# Designing a minibinder against a Natrialba thioesterase superfamily protein

The binder covered a patch of the target made up of an exposed β-strand edge, the helix beside it and the neighboring loops. The target was a thioesterase superfamily protein from Natrialba, possibly a single domain of it, and the binder was a 91-residue miniprotein. Nothing here rests on binding measurements; every structure and effect was predicted.

Target sequence: MSFTRTWTVRFSDTDPFGIAHYPRLIEAIHETSELFLESIGWPLWDLIDVHEIGIPLVSMNFDFTGQVSGGDEVDIRLQTTVGDSSLRFHYRAVHDGTIVFEGTEHRVCVPVNGASSISVPDEFRRALESAAR

Starting binder sequence: SISKSPNGNSLEPGKMTINMKVTGVLYPYFMDFLYILSIFQYTGDEELAIEKIEELIEKIEEDFPEDDEDAEEFISALESIIEEFEEQLEQ

The two are predicted to dock like this:
């Protein structure tokens, strides 16, 4: 099962022709990952403040395959793959039955003040894997 | 007609395929690049896009050591995008 949320494109997300700026789509994607983490009981702030772990970005690949406009409702689907110390977030954004974005983010677990990656904590891994199915 | 970039990039207003490896320290520069693409979507102006990408490359070269592999790879991806815009202008 994947995580899905609807993003409504707002006026502030758009250019003078009412078309969403690409950075705003990427921000909506990242908000989707934050909502996902919240939904599995691991909001990003608890990961940082309680567990002292960050999941910084290592790499991204993206395809922008369609435009969205102010007022559009975009369904953003997130699927997660968990490695030993890594998380991969796979995104697909759909508006009106058309794929408008696909992308993948690669993130790693690191201590908040550390320099090297660490294994994904067992409890976090279980939550991620249960939701990823 | 079908036109393919050597790096798989496609640069049309409203439909762009971008293949880039972006690390966390490069993320602000990636966001700058995305704003350049949004300007291109609005203007359709390849020459302006090239100029702004060249300025972004200069900023990255200023901010990162010459031997930083991730920055070099990101700059190479930007240069490929410039080449694609230049090919479009020659047609």
């Amino acid at each position: 099962m994947s995580f899905t949320r609807t993003w409504t494109v707002r006026f502030s997300d758009t250019d003078p022709f009412g078309i969403a700026h690409y950075p705003r789509l990427i921000e909506a994607i990242h908000e989707t990952s934050e909502l996902f983490l919240e939904s599995i009981g691991w909001p990003l702030w608890d990961l940082i403040d309680v567990h002292e772990i960050g999941i910084p970005l290592v790499s991204m690949n993206f395809d922008f395959t369609g435009q969205v406009s102010g007022g559009d409702e975009v369904d953003i689907r997130l699927q997660t793959t968990v490695g030993d110390s890594s998380l991969r977030f796979h995104y697909r954004a759909v508006h009106d039955g058309t794929i408008v974005f696909e992308g993948t983010e690669h993130r790693v677990c690191v201590p908040v003040n550390g320099a090297s990656s660490i294994s994904v904590p067992d409890e976090f891994r279980r939550a991620l894997e249960s939701a990823a199915r | 007609s079908i036109s393919k970039s050597p790096n798989g990039n496609s640069l049309e207003p409203g439909k762009m395929t971008i293949n880039m490896k972006v690390t966390g320290v490069l993320y602000p520069y990636f966001m700058d690049f995305l704003y350049i693409l949004s300007i291109f979507q609005y203007t359709g102006d390849e020459e302006l896009a090239i100029e702004k990408i060249e300025e972004l490359i200069e900023k990255i070269e200023e901010d990162f050591p010459e031997d930083d592999e991730d920055a070099e790879e990101f700059i190479s991806a930007l240069e490929s995008i410039i080449e694609e815009f230049e090919e479009q202008l020659e047609q």

At the start, the binder's second strand paired with the target's edge strand through backbone hydrogen bonds from M16 to target F64 and from I18 to target F62. The binder's first helix lay across target Y22, P23, I26, E27 and H30 and reached target F17 in a loop. Each step made one or more substitutions in the running best, which was initially this starting design.

Step 1. Against the running best, T23S+Y27F likely won on binding. Binder Y27 had packed against target H30 and hydrogen-bonded to it. F27 gave up that bond but lay against target I26, H30, L57 and M60, a largely nonpolar patch that plausibly suited a ring without a hydroxyl. In the binder's loop, T23 had grazed target L57, and S23 grazed V58 and S59 instead. Binder Q41 also stopped packing on target Q67. Neither substitution could be credited alone, and both were carried forward.

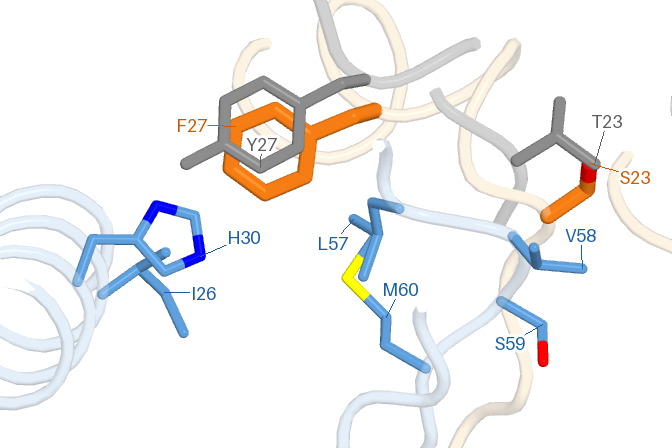
T23S+Y27F is shown with target I26, H30 and L57 to M60, with old side chains in gray, new ones in orange and target residues in blue. Each close-up shows one of several predicted models, with close polar atoms joined by dashes; the text counts only contacts that most of the models share.

Step 2. The predicted consequence of L37M was roughly preserved binding. Leucine and methionine at this binder helix position both rested on target Y22. They are hydrophobic and similar in size, so the exchange probably altered little. The running best kept leucine.

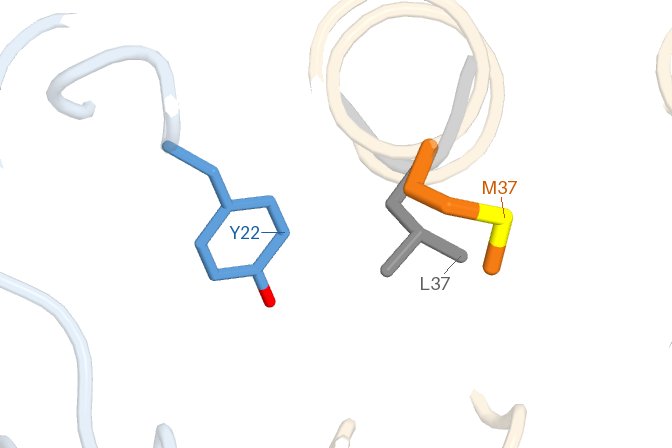
L37M is shown beside target Y22.

Step 3. The modelled effect of Y42R on binding was about neutral. Y42, farther along the binder's helix, had packed against target loop residues P16 and F17, while arginine touched only F17. Its long aliphatic stem may have stood in for part of the ring. The substitution was not kept.

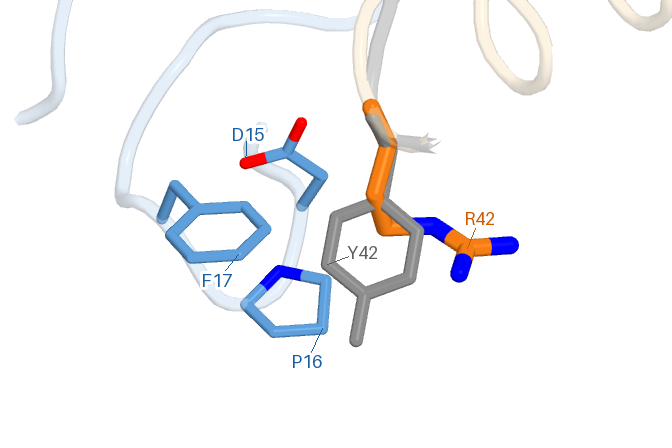
Y42R is shown with target D15, P16 and F17.

Step 4. The bottom line on L37A was greatly improved predicted binding. Alanine still touched target Y22, as leucine had, and the contact changes lay elsewhere. Binder M16 gained packing on target F64, and binder I18 on F62 and F64, while binder V22 and F27 lost target M60 and binder M31 lost target I26. A smaller side chain at 37 may have let the binder's strand settle against the target's aromatic rings, which bulkier leucine and methionine would have hindered. This design became the running best.

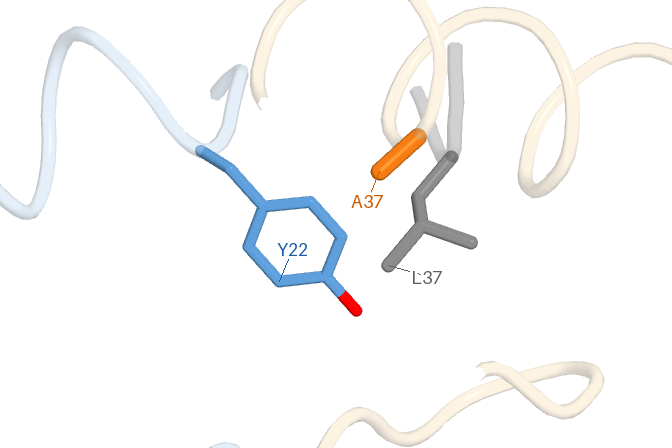
L37A is shown beside target Y22.

Step 5. Against the running best, M16I+K21L likely lost on binding by a wide margin. On the binder's strand, I16 kept methionine's contact with target Y22 but lost both the packing and the backbone bond with F64. K21 had brushed target V58 and S59, whereas L21 found no lasting partner. Binder T17 lost its hydrogen bond to target D63, and binder I18 its bond and packing with F62. This loosened pairing apparently outweighed regained helix contacts with target M60 and I26. The pair was discarded, with each substitution's share unresolved.

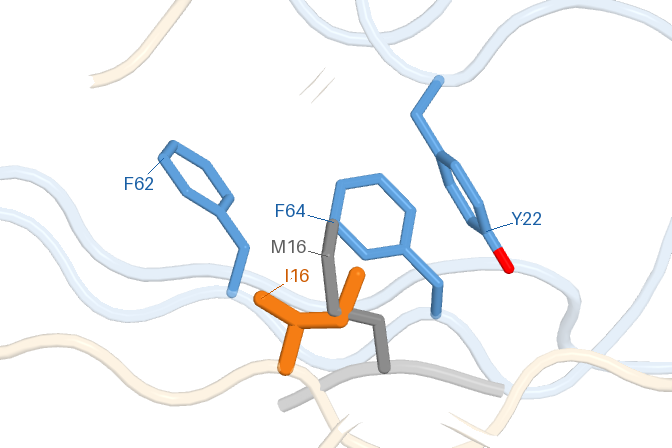
M16I is shown with target Y22, F62 and F64.

Step 6. The computed consequence of M16R+F30W was severely weakened binding. Charged R16 only skimmed target Y22, F64 and T65, where methionine had packed on the two rings. In the binder's helix, W30 added target F62 to the I26 and M60 contacts of phenylalanine. The binder shifted: its V22 and G24 now made backbone bonds to target M60 and V58, while T17 and I18 lost their bonds to target D63 and F62. Either the charge or the larger ring could have pushed the strand out of register, and neither was kept.

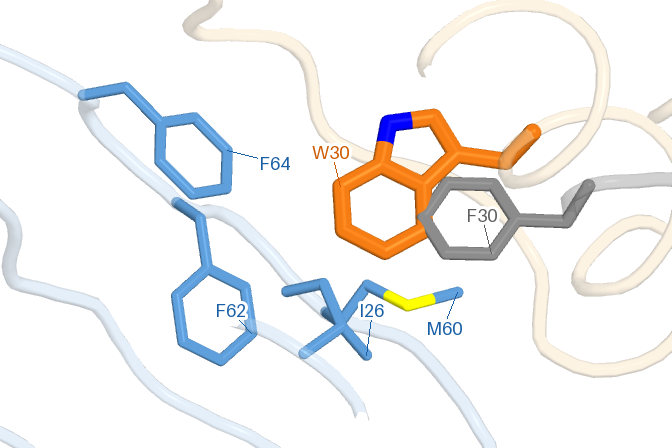
F30W is shown with target I26, M60, F62 and F64.

Step 7. The predicted effect of M16F+A37V on binding was strongly detrimental. F16 retained methionine's contacts with target Y22 and F64, and V37 touched Y22 as alanine had. Binder I18, however, lost its packing on target F62, and binder V22 its backbone bond to V58, although new contacts formed with target S59 and M60. Both substitutions added bulk around target Y22, so crowding by either was plausible. The running best stood.

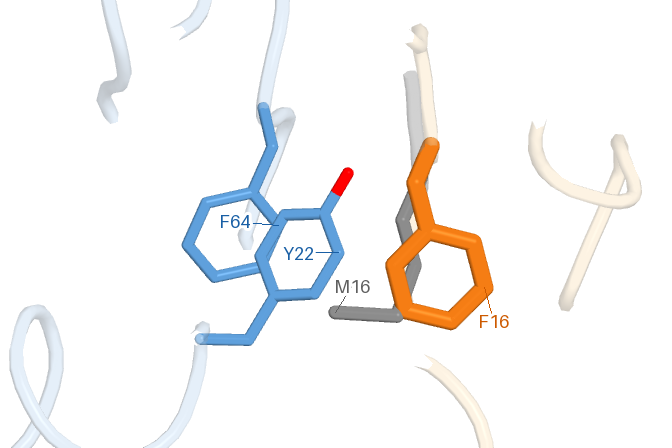
M16F is shown with target Y22 and F64.

Step 8. The bottom line on I18Y was much poorer modelled binding. I18, in the middle of the binder's strand, had packed on target M60, F62 and F64 and bonded to the backbone of F62. Y18 instead packed on target Y22 and F64 and took over the F64 backbone bond from binder M16. With binder V22 now paired to target M60, the strand had slid by two residues. Tyrosine was probably too large for the space isoleucine filled, and it was dropped.

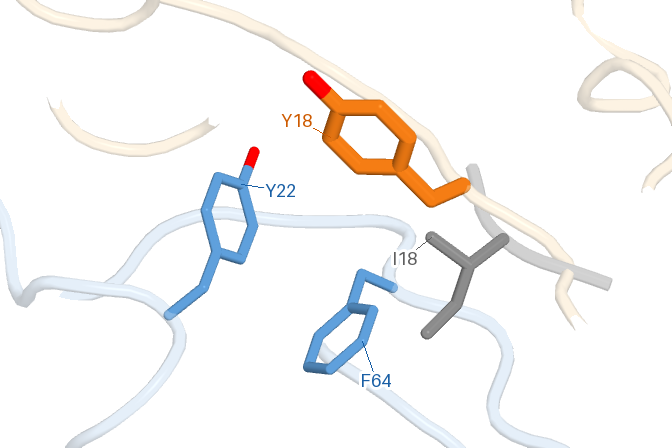
I18Y is shown with target Y22 and F64, with the old binder laid onto the new pose.

Step 9. Against the running best, G24P likely won on binding. Glycine, at the start of the binder's helix, had made no persistent target contact, whereas proline packed against target P56. Proline fits well in a helix's first turn and restricts the backbone, so it may have added rigidity as well as nonpolar contact. It was carried forward.

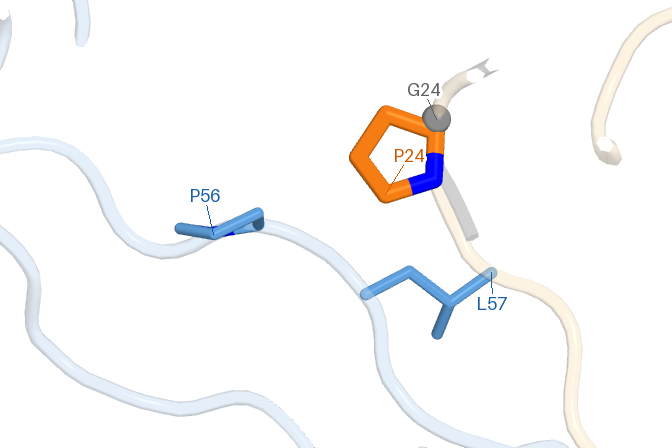
G24P is shown with target P56 and L57.

Step 10. The predicted consequence of G14S was weakened binding. In the loop before the binder's strand, both residues only brushed target F64, T65 and Q67, and binder Q41 even gained a hydrogen bond and packing with Q67. The contacts did not explain the loss, though the loop may have needed a backbone shape that glycine adopts more easily. Glycine stayed.

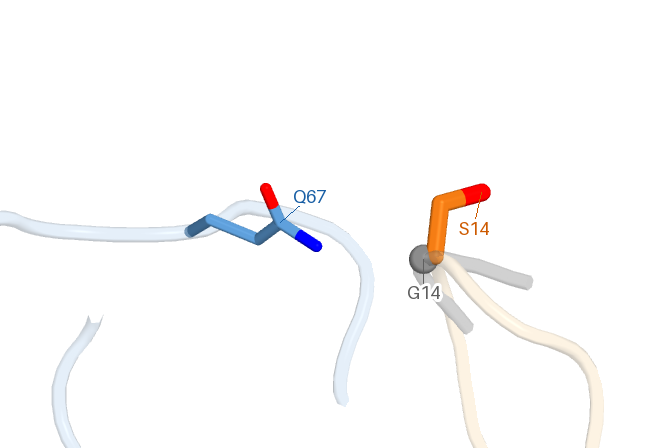
G14S is shown near target Q67.

Step 11. The computed effect of Y42F on binding was essentially neutral. Binder Y42 by now touched target D15, P16 and F17, and phenylalanine kept P16 and F17. Together with the arginine result, this suggested a tolerant position where the hydroxyl mattered little. Tyrosine was retained.

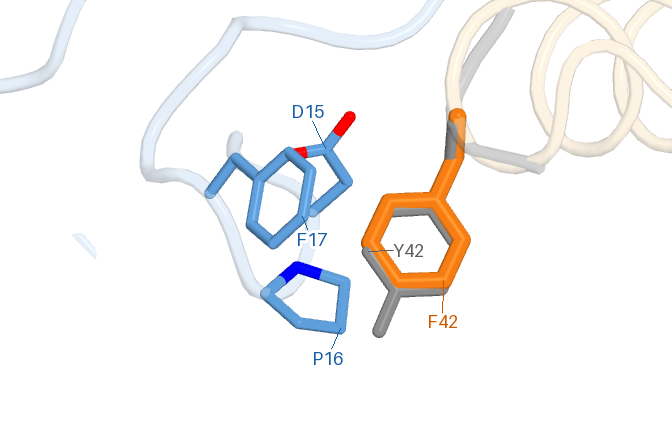
Y42F is shown with target D15, P16 and F17.

Step 12. The bottom line on M20R was far poorer predicted binding. Binder M20 had formed a backbone hydrogen bond with target M60, but the arginine variant could not be placed reliably on the target, so there were no new contacts to read. Because side chains alternate along a strand, position 20 should share a face with M16 and I18, where a charge may have been hard to bury. The substitution was rejected.

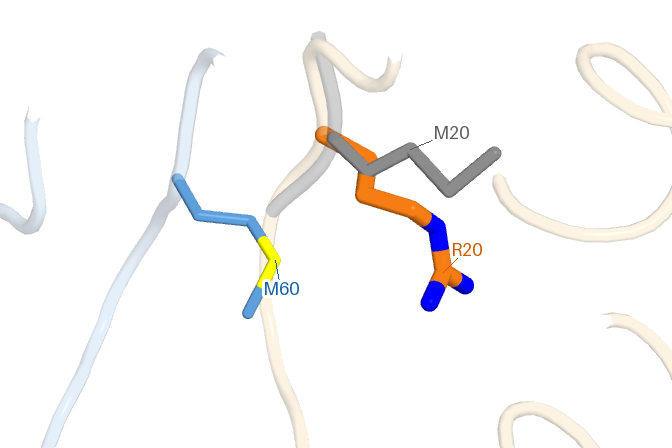
M20R is shown with target M60.

Step 13. Against the running best, M31I likely tied on binding. Methionine in the binder's helix had packed on target P23, while the shorter isoleucine made only glancing contact with P23 and I26. Close packing here therefore seemed to contribute little. The running best was unchanged.

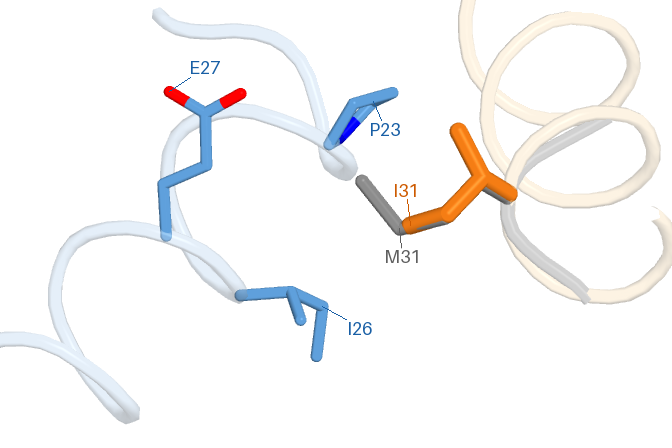
M31I is shown with target P23, I26 and E27.

Step 14. The modelled consequence of K15Y+S38T was sharply weakened binding. On the binder's strand, K15 had skimmed target Y22 and F64, and Y15 packed on T65. In the helix, T38 kept serine's packing on target H21 and its hydrogen bond to the Y22 backbone. Elsewhere, binder I18 traded target F62 for M60, binder F30 lost target I26, and binder Y42 lost target P16. Threonine's extra methyl might have nudged the helix, but the tyrosine could equally have been responsible. Both were discarded.

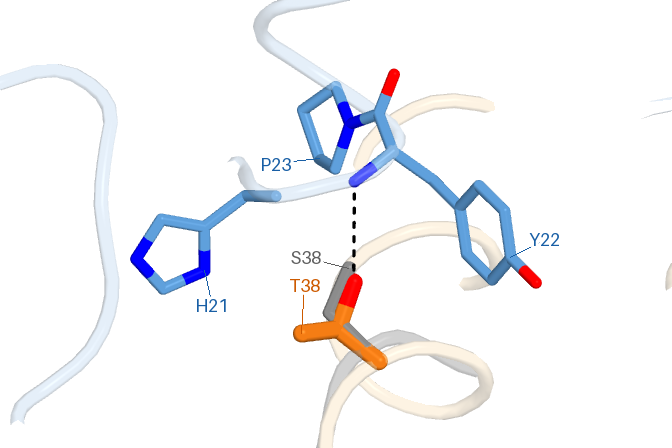
S38T is shown with target H21, Y22 and P23.

Step 15. The predicted effect of Q41L on binding was detrimental. Glutamine in the binder's helix had both packed against target Y22 and hydrogen-bonded to it. Leucine preserved the packing but had no polar group to make the bond, which probably accounted for the loss. Glutamine stayed.

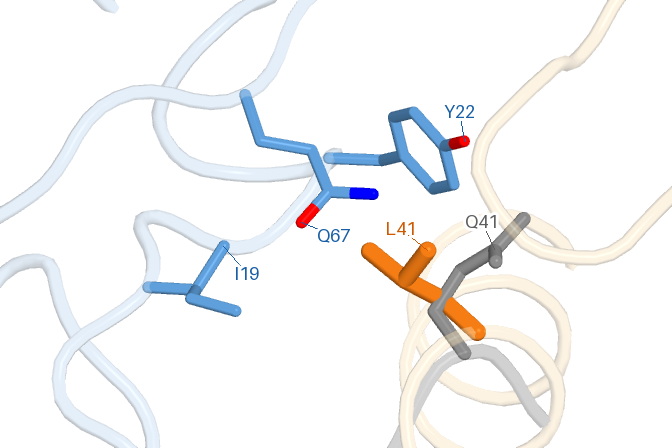
Q41L is shown with target I19, Y22 and Q67.

Step 16. The bottom line on M16I alone was much poorer computed binding. Isoleucine kept methionine's packing on target Y22 and F64 and the backbone bond to F64. Yet binder I18 lost its packing on target F62 and binder Q41 its bond to Y22, while binder K15 gained contact with target T65. A side chain branched near the backbone may have fitted among the rings less well than flexible methionine. The substitution was dropped, having shown that a large loss like that in step 5 did not require K21L.

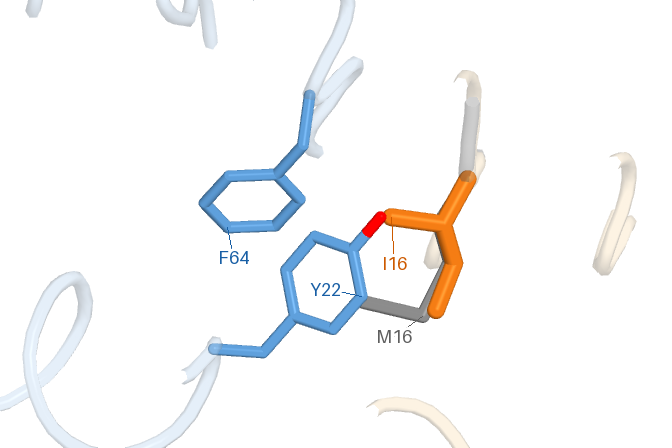
M16I is shown with target Y22 and F64.

Step 17. Against the running best, I18G+Y35W likely lost heavily on binding. Binder I18 had paired with target F62 and packed on F62 and F64, while binder Y35 had rested on target P23. The variant yielded no trustworthy placement. Glycine removes the packing side chain and favors strands poorly, which made it a plausible cause, but the larger tryptophan could not be cleared. Neither was kept.

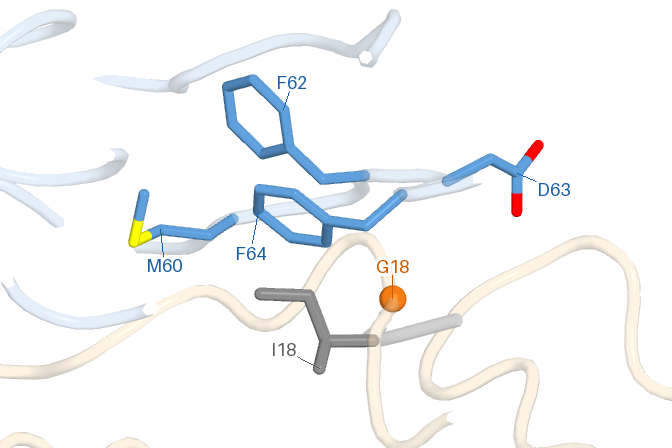
I18G is shown with target M60, F62, D63 and F64, with the variant laid onto the earlier design's pose.

Step 18. The predicted consequence of S38Q was greatly weakened binding. Glutamine kept serine's contact with target H21 and its bond to the Y22 backbone, and it added packing on Y22 and a bond to the target A20 backbone. Binder K15 and M31 also gained contacts. However, binder I18, F30 and A37 lost their packing on target F62, I26 and Y22, respectively. The longer side chain may have propped the helix away from the target, so its extra local contacts came at a cost. Serine was retained.

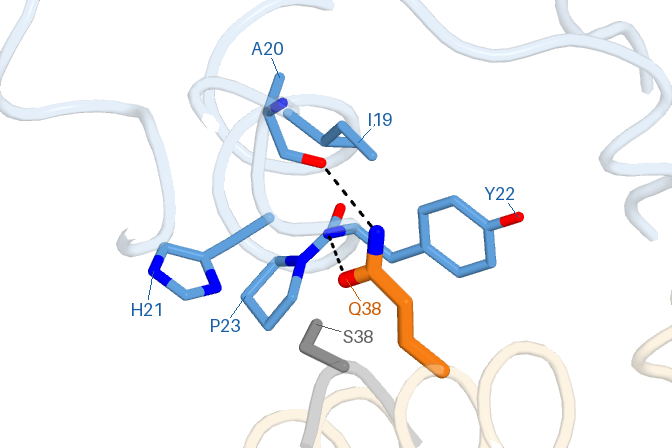
S38Q is shown with target I19, A20, H21, Y22 and P23.

The best design overall was the one from step 9, carrying T23S+G24P+Y27F+L37A. It was predicted to bind far better than the starting design, and its interface was modelled with confidence.

Final binder sequence: SISKSPNGNSLEPGKMTINMKVSPVLFPYFMDFLYIASIFQYTGDEELAIEKIEELIEKIEEDFPEDDEDAEEFISALESIIEEFEEQLEQ

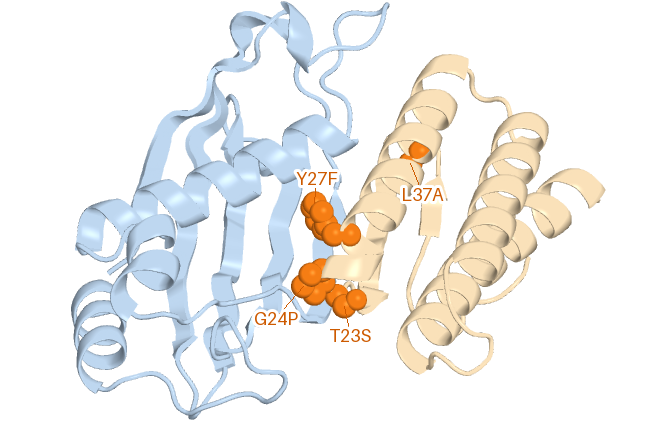
The final complex is shown with the target in pale blue, the binder in pale orange and the side chains that differ from the start as orange spheres.

The predictions favored a binder strand held in register along the target's edge, with backbone bonds from binder M16, I18, M20 and V22 to target F64, F62, M60 and V58. They preferred flexible methionine at binder position 16, medium-sized hydrophobic isoleucine at 18, methionine over arginine at 20, and glycine in the loop at 14. Packing of binder I18 on target F62 appeared with the large gain and vanished in many of the large losses.

On the binder's helix, the predictions favored small residues near target H21 and Y22, namely alanine at 37 and serine at 38, with glutamine at 41 to hydrogen-bond to Y22. Proline suited position 24 against target P56. Nonpolar F27, introduced together with S23, joined F30 and L34 in covering the patch around target I26, while binder positions 31 and 42 tolerated the replacements tried. The changes to avoid were added bulk at binder positions 18 and 38, branching at 16, charge on the strand's packing face, and anything that gained a local contact by unseating the strand.